The binder covers a patch of the target, a DUF4440 domain-containing protein from the Terrabacteria group, where a helix and its following loop lie beside several strands. All structures and outcomes here are computed, not measured, and reflect how a model judges each interface.

Target sequence: MSDIEEIKQIIADVERGFNTNDAALMNKHLAPDAAVVNVVGARLAGLAEIMASSEQGLAGPLRDQYARYVVRDVRFVRPDVALAYKEAYAITADGGPIDSDHTMCALYVLVKENGRWLITARQNTLVPR

Starting minibinder, 63 residues: MSPRERRLREQGEKLVRYFRENPDVFPKYGNLEALVRYLLSFSTGLGEDDAEFVARYVLRELK

This is the structural model for those sequences.
Amino acid sequence: MSDIEEIKQIIADVERGFNTNDAALMNKHLAPDAAVVNVVGARLAGLAEIMASSEQGLAGPLRDQYARYVVRDVRFVRPDVALAYKEAYAITADGGPIDSDHTMCALYVLVKENGRWLITARQNTLVPR
Amino acid sequence: MSPRERRLREQGEKLVRYFRENPDVFPKYGNLEALVRYLLSFSTGLGEDDAEFVARYVLRELK
């Protein structure tokens, strides 16, 4: 599997975790010291804090919500450091589009350690359409 | 009611059920501004107007 294919599979696991309310799958590829900055600018630092937030979200406000993720670009700033640009579109449970006045996008920062790519940072942004 | 408003109401109904099943969580978000920020803080994809619609529905149902 190429580096690009692995990075896309990592983001596909995030998508599948979100769509199945599975916080463990959603965060499977995070480095232990990863950080996420959410839409309101709060920084969640470390896997434990990110996991707790994901569990809360998937139990309540995110439960049974679905999204299609599209990786628009992957850039290697070093052989072992990558930036992935992802867009997210709300869908129904059966995959139909939802008319919304916003989309989501995210910047992922990934590092390759011991032959394996891990997410070390994610920045989420709410985008007006 | 439009299809968009129906989806937002359904989302609100799910959140009402969540707060009823988890009563220790709701008091933190029992006012409009706090509940809107709560909804925006997760990657729900809701804009501010839609988050307010859902929040107002939830507060009405739980009062």
């Amino acid at each position: 599997m190429s580096d690009i294919e692995e990075i896309k599979q990592i983001i596909a696991d995030v998508e599948r975790g979100f769509n199945t309310n599975d916080a463990a799958l959603m965060n499977k590829h995070l480095a232990p010291d990863a950080a996420v900055v959410n839409v309101v600018g709060a920084r969640l630092a470390g896997l434990a804090e990110i996991m707790a937030s994901s569990e809360q979200g998937l139990a309540g406000p995110l439960r049974d919500q679905y999204a299609r993720y599209v990786v628009r670009d992957v850039r290697f700033v070093r052989p072992d450091v990558a930036l992935a640009y992802k867009e997210a579109y709300a869908i129904t449970a059966d995959g139909g589009p939802i008319d919304s006045d916003h989309t989501m996008c995210a910047l992922y920062v990934l590092v390759k350690e011991n032959g394996r790519w891990l997410i070390t940072a994610r920045q989420n942004t709410l985008v007006p359409r | 009611m439009s299809p968009r408003e129906r989806r937002l109401r359904e989302q609100g109904e799910k959140l009402v059920r969540y707060f009823r099943e988890n009563p220790d969580v709701f008091p933190k978000y029992g006012n409009l501004e706090a509940l809107v920020r709560y909804l925006l803080s997760f990657s729900t994809g809701l804009g501010e107007d839609d988050a307010e619609f859902v929040a107002r529905y939830v507060l009405r149902e739980l009062k």

Each design mutates the working design, meaning the best binder so far. Mutations carry forward only when the prediction improves.

## Design 1: L15P

Problem: Binder L15, in helix 1, rests against target P61. Does L15P improve predicted binding?

Solution: No, it is a large regression, and the binder cannot be placed with confidence. Proline probably disrupts the helix as well as removing a nonpolar contact.

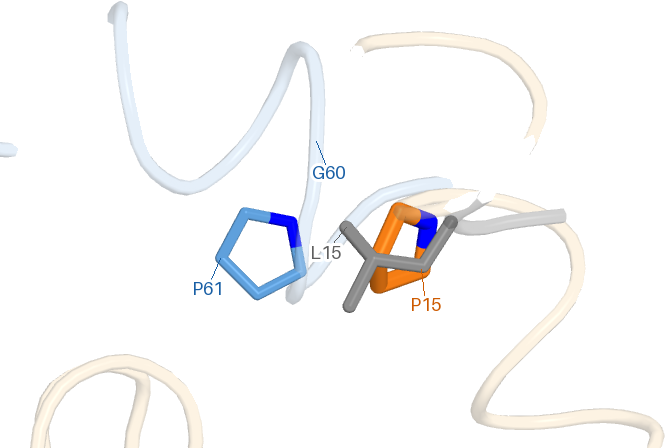
L15P laid onto the earlier pose, with the old side chain gray, the new one orange, and target G60 and P61 blue. Dashes in these pictures mark polar contacts in a single prediction; only those that persist from model to model count as bonds in the text.

## Design 2: R7N, Y18R

Problem: In helix 1, binder R7 touches target I98 and hydrogen-bonds to the D99 backbone, while binder Y18 covers target A59 and G60. How would R7N with Y18R change the interaction?

Solution: They are predicted to weaken it greatly, leaving no reliable pose. Losing either set of contacts could be responsible.

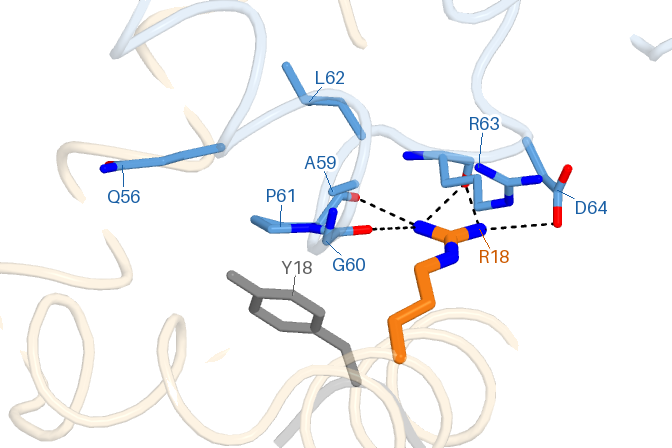
Y18R near target Q56, A59 and G60.

## Design 3: S41V

Problem: Binder S41, in helix 3, hydrogen-bonds through its backbone to target N38. Is S41V a help, a hindrance, or neither for modelled binding?

Solution: Neither, really. Valine lies against target N38 and V40, and binder T44 reaches target A90. The added packing may just offset the lost hydrogen bond.

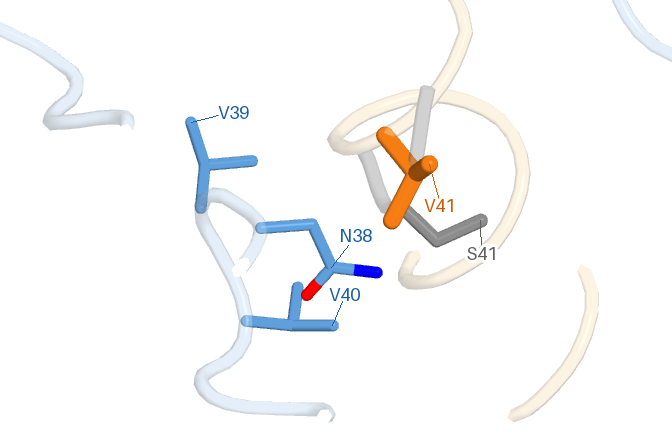
S41V beside target N38, V39 and V40.

## Design 4: G45F

Problem: Binder loop residue G45 only grazes target S100, H102, M104 and L126. True or false: G45F leaves predicted binding about the same?

Solution: False; it is predicted to bind far better and becomes the working design. The ring nestles among target A67, A88, Y89, A90, T103 and M104, probably filling a largely nonpolar hollow on the strands that glycine leaves empty.

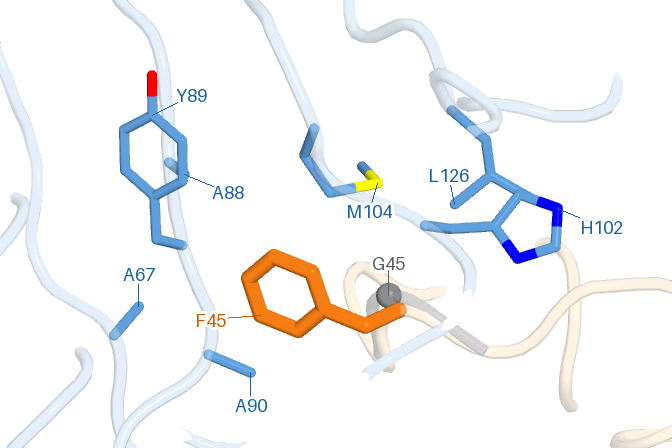
G45F with target A67, A88, Y89, A90 and M104.

## Design 5: S41G, L46V

Problem: Binder S41 now only brushes target N38 and V40, and binder loop residue L46 skims target L126. Is S41G with L46V enhancing, neutral or detrimental for computed affinity?

Solution: Detrimental. G41 makes a backbone hydrogen bond to target N38, and V46 lightly touches target H102 and L126. These contacts do not explain the loss, though glycine may loosen helix 3.

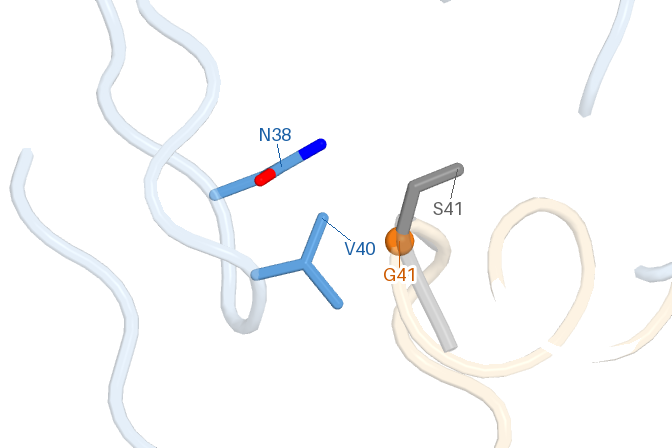
S41G beside target N38 and V40.

## Design 6: Q11N, Y38D

Problem: Binder Q11, in helix 1, grazes target P61 and Q65. Binder Y38, in helix 3, leans on target Q56 and P61. Does Q11N with Y38D weaken or strengthen binding?

Solution: It weakens predicted binding. N11 and D38 keep only faint contact with target Q65 and Q56, respectively. Losing the tyrosine ring is a plausible cause, even though binder L39 now meets target P61.

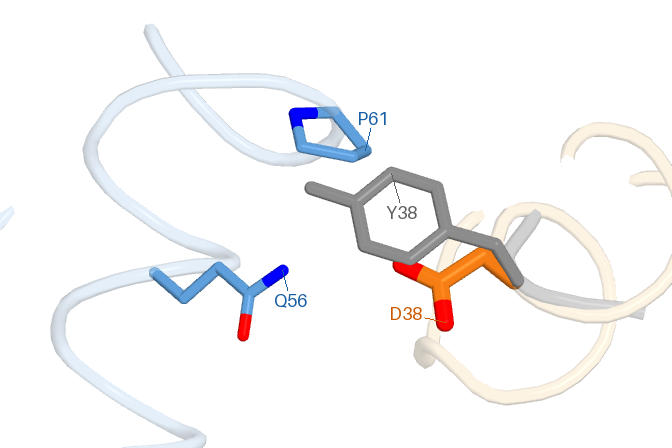
Y38D near target Q56 and P61.

## Design 7: T44Q

Problem: Binder loop residue T44 sits against target P61. Is T44Q an improvement?

Solution: No; predicted binding is neither better nor worse. Glutamine reaches target F18 and M104 and hydrogen-bonds to target Y69. Binder F45 loses target M104, however, and binder Y38 loses target Q56, so gains and losses may cancel.

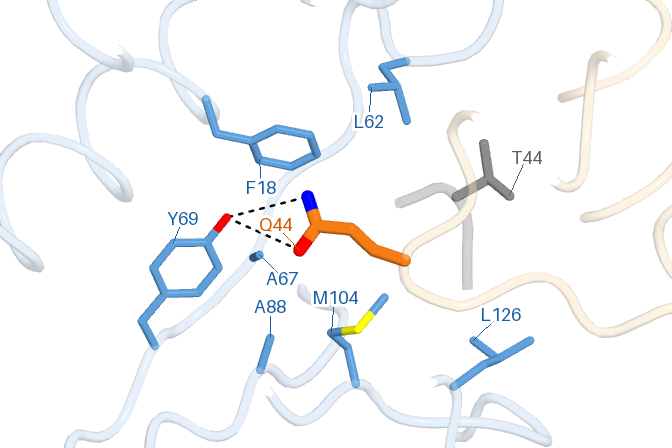
T44Q with target F18, Y69 and M104.

## Design 8: K14N

Problem: Binder K14, in helix 1, scarcely reaches target D64. How would K14N change the modelled interaction?

Solution: It likely wouldn't change it. Asparagine hydrogen-bonds to the target R63 backbone, and binder Q11 settles against target Q65. The new bond may do little more than replace one to water.

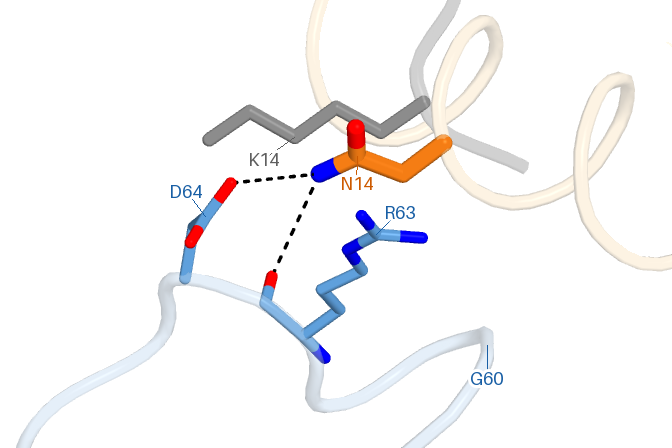
K14N near target G60, R63 and D64.

## Design 9: Y18N, L40Y, G47Q

Problem: Binder Y18 covers target A59 and G60, L40 in binder helix 3 meets target V40, and G47 in the binder loop grazes target H102 and L126. What is the verdict on Y18N, L40Y and G47Q together: help, hindrance or neither?

Solution: A major hindrance to predicted binding, with no dependable pose. A lost ring, crowding at position 40 or a stiffer loop could each contribute.

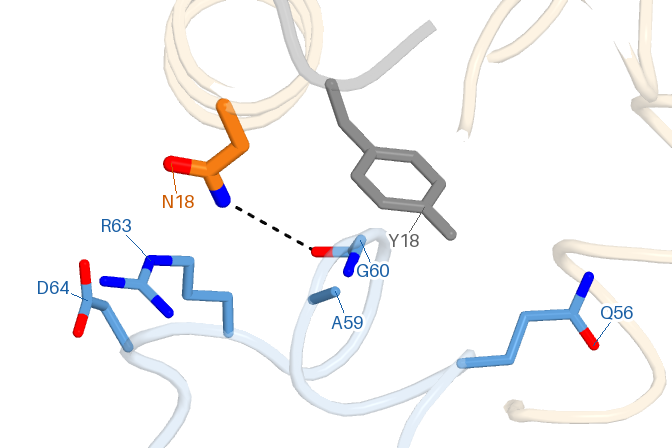
Y18N near target Q56, A59 and G60.

## Design 10: R4M, Q11R, L46R

Problem: Binder R4, in helix 1, forms a salt bridge with target D101. Binder Q11 brushes target P61 and Q65, and binder L46 skims target L126. True or false: the R4M, Q11R, L46R variant binds about as well as the working design?

Solution: False; it is predicted to bind far worse. R11 hydrogen-bonds to target Q65 and the P61 backbone, but M4 and R46 make only glancing contacts around target D99. The salt bridge is gone, as are binder R7's hydrogen bond and some packing by Y38 and T44. These losses probably outweigh the gains.

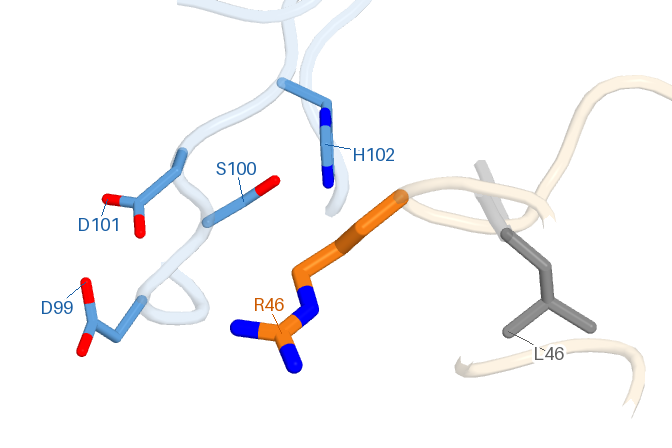
L46R near target D99, D101 and H102, with the old binder laid onto the new pose.

## Design 11: R4Y, S41D, F45V

Problem: Binder R4 pairs with target D101, binder S41 brushes target N38 and V40, and binder F45 sits on the target's strands. Is combining R4Y, S41D and F45V enhancing, neutral or detrimental for predicted affinity?

Solution: Severely detrimental, and no trustworthy pose emerges. Valine is probably too small to replace the ring, though the altered charges at positions 4 and 41 may also matter.

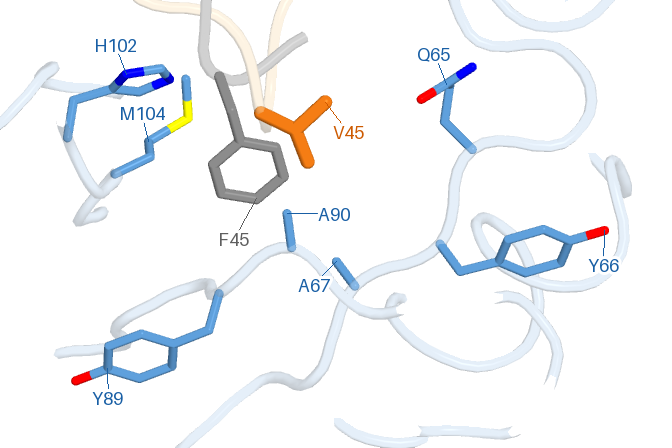
F45V with target A67, Y89, A90 and M104.

## Design 12: F42M

Problem: Binder loop residue F42 presses on target G57, P61 and L62. Does F42M weaken or strengthen binding?

Solution: Neither; the prediction holds steady. Methionine touches the same residues, suggesting that nonpolar bulk matters here more than a ring.

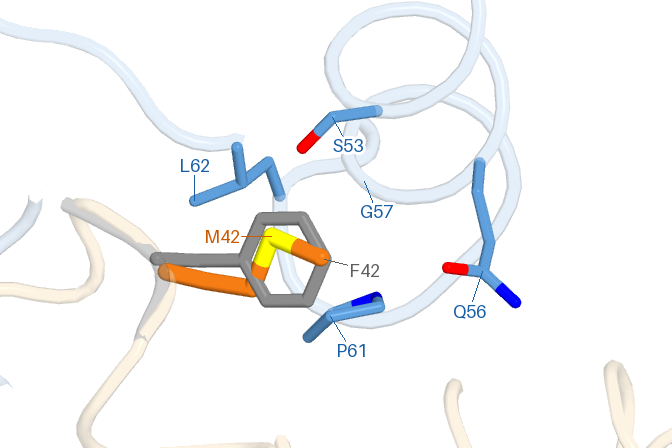
F42M beside target G57, P61 and L62.

## Design 13: R37F, T44H

Problem: Binder R37, in helix 3, lies along target V40, and binder T44 touches target P61. Does R37F with T44H improve computed binding?

Solution: No, it is a regression. F37 keeps the V40 contact and H44 reaches target F18, L62 and M104, but binder Y38 loses target Q56. Burying a polar histidine may be costly, although neither mutation is tested alone.

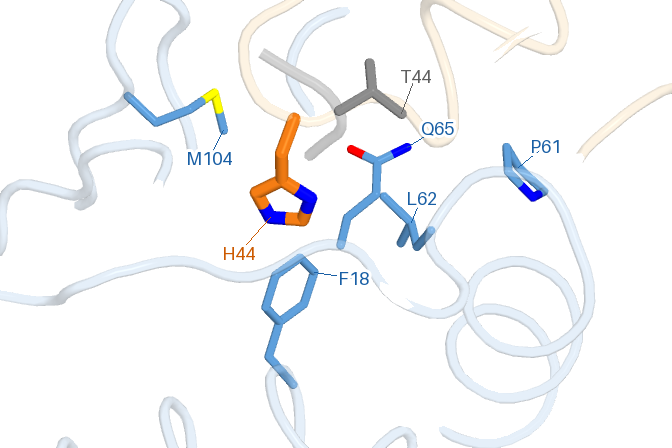
T44H with target F18, L62 and M104.

## Design 14: S41L

Problem: Binder S41 has only light contact with target N38 and V40. How would S41L change the interaction?

Solution: It is expected to weaken it sharply. Leucine merely grazes target N38, V40 and A42, while binder R37 loses its hold on V40. Since valine is tolerated in the starting design, the longer leucine may be nudging helix 3 out of place.

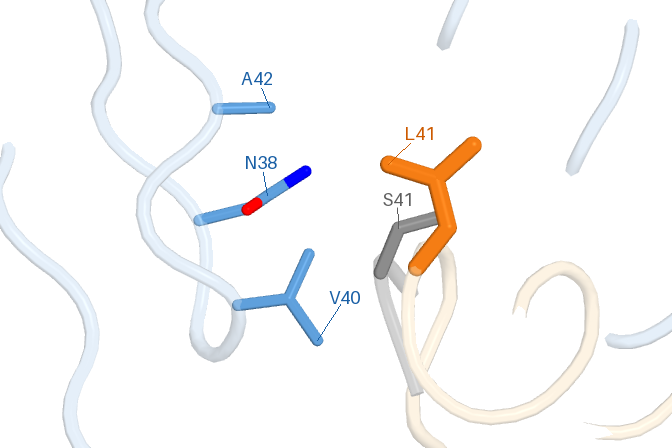
S41L beside target N38, V40 and A42.

## Design 15: L40M

Problem: Binder L40 rests on target V40. Is L40M a help, a hindrance, or neither?

Solution: A help to predicted binding, so it joins the working design. Methionine lightly touches target V39, V40 and L126, and binder R4 gains packing against target D101. The contacts do not clearly explain the gain; a flexible, unbranched side chain may let the surfaces settle together.

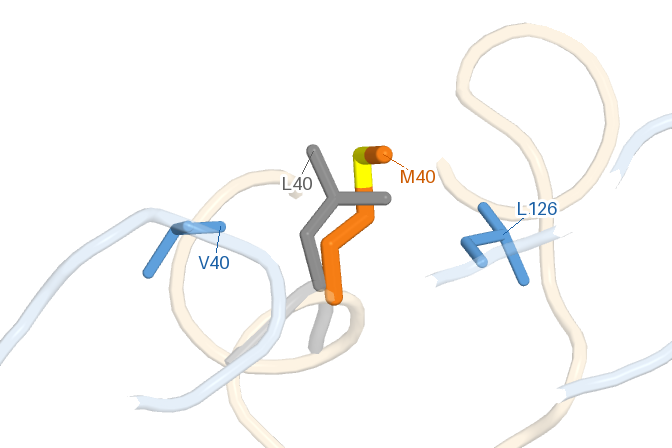
L40M near target V40 and L126.

## Design 16: K14N, Y18F, P27R

Problem: Binder K14 grazes target R63 and D64, binder Y18 covers target A59 and G60, and P27 in binder helix 2 has no lasting target contact. True or false: K14N, Y18F and P27R together leave binding about equal?

Solution: False; predicted binding is better, and all three carry forward. N14 hydrogen-bonds to target D64 and the R63 backbone. Binder F18 extends its packing to target Q56, which also gains a hydrogen bond from binder Y38, while R27 stays off the interface. K14N alone is neutral in design 8, so the benefit may come from the other mutations or the combination.

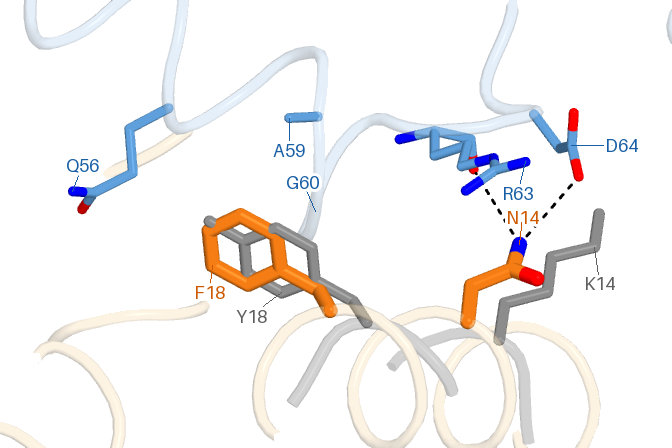
Y18F and K14N with target Q56, A59, G60, R63 and D64.

## Design 17: R17E

Problem: Binder R17, in helix 1, sits near another positive charge, target R63. Is R17E enhancing, neutral or detrimental for modelled affinity?

Solution: Neutral, so R17 stays. Glutamate forms a salt bridge with target R63, but water may screen these charges enough that their signs matter little.

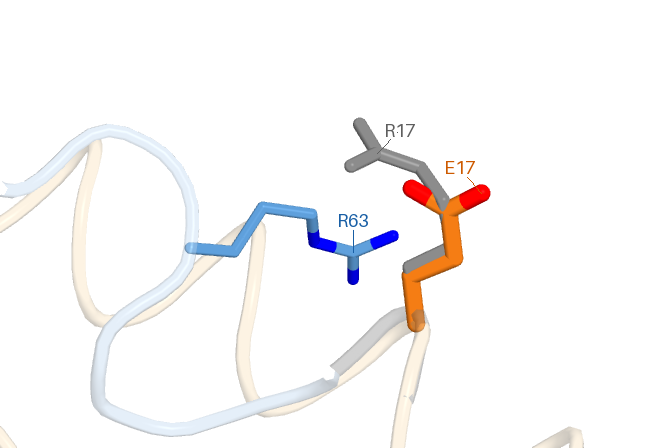
R17E beside target R63.

## Design 18: Q11R, V25I

Problem: Binder Q11 now lies against target Q65, and V25 in binder helix 2 just reaches target Q56. Does Q11R with V25I weaken or strengthen binding?

Solution: It strengthens predicted binding, and both mutations are kept. R11 retains the Q65 packing and hydrogen-bonds to target Q65 and the P61 backbone, while the larger I25 sits against target Q56. Either may drive the gain. R11 makes the same bonds in design 10, suggesting that its companion mutations cause that loss.

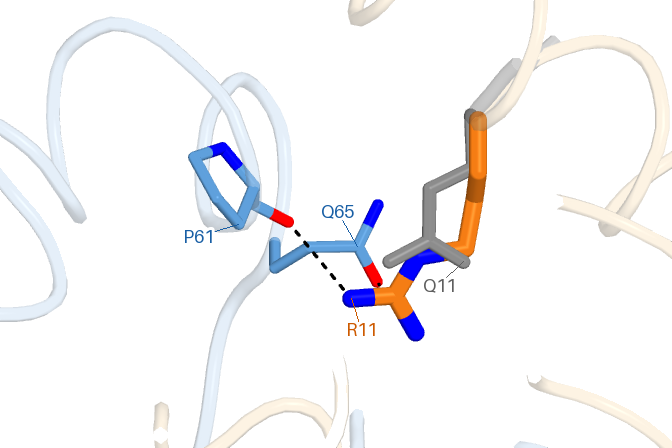
Q11R with target P61 and Q65.

## What this target wants

Design 18 is the best overall and is predicted to bind far better than the start, with a confidently modelled interface. It carries Q11R, K14N, Y18F, V25I, P27R, L40M and G45F.

Final sequence: MSPRERRLRERGENLVRFFRENPDIFRKYGNLEALVRYLMSFSTFLGEDDAEFVARYVLRELK

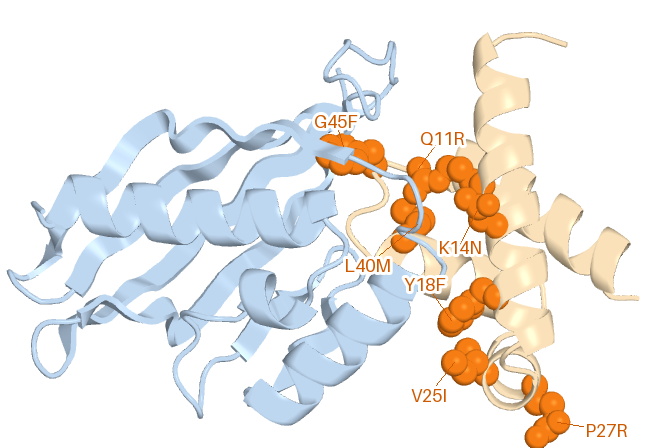
The final complex, with the target pale blue, the binder pale orange, and side chains that differ from the start as orange spheres.

Above all, the predictions favor a large aromatic side chain at binder position 45, seated on the target's strands around A67, A90 and M104. They also favor nonpolar cover over target Q56 to L62, supplied by binder L15, F18, Y38 and either phenylalanine or methionine at 42. Near target V40, methionine is preferred to leucine at binder position 40.

Polar contacts border this packing in the favored design. Binder R4 pairs with target D101, and binder R7, R11 and N14 hydrogen-bond to the target backbone at D99, P61 and R63, respectively. An extra polar contact is not always a gain, as T44Q, K14N alone and R17E show.

The predictions argue against proline at binder position 15 and leucine at 41. They also disfavor removing the arginines at 4 and 7 or the rings at 18, 38 and 45, though those losses appear only alongside other mutations.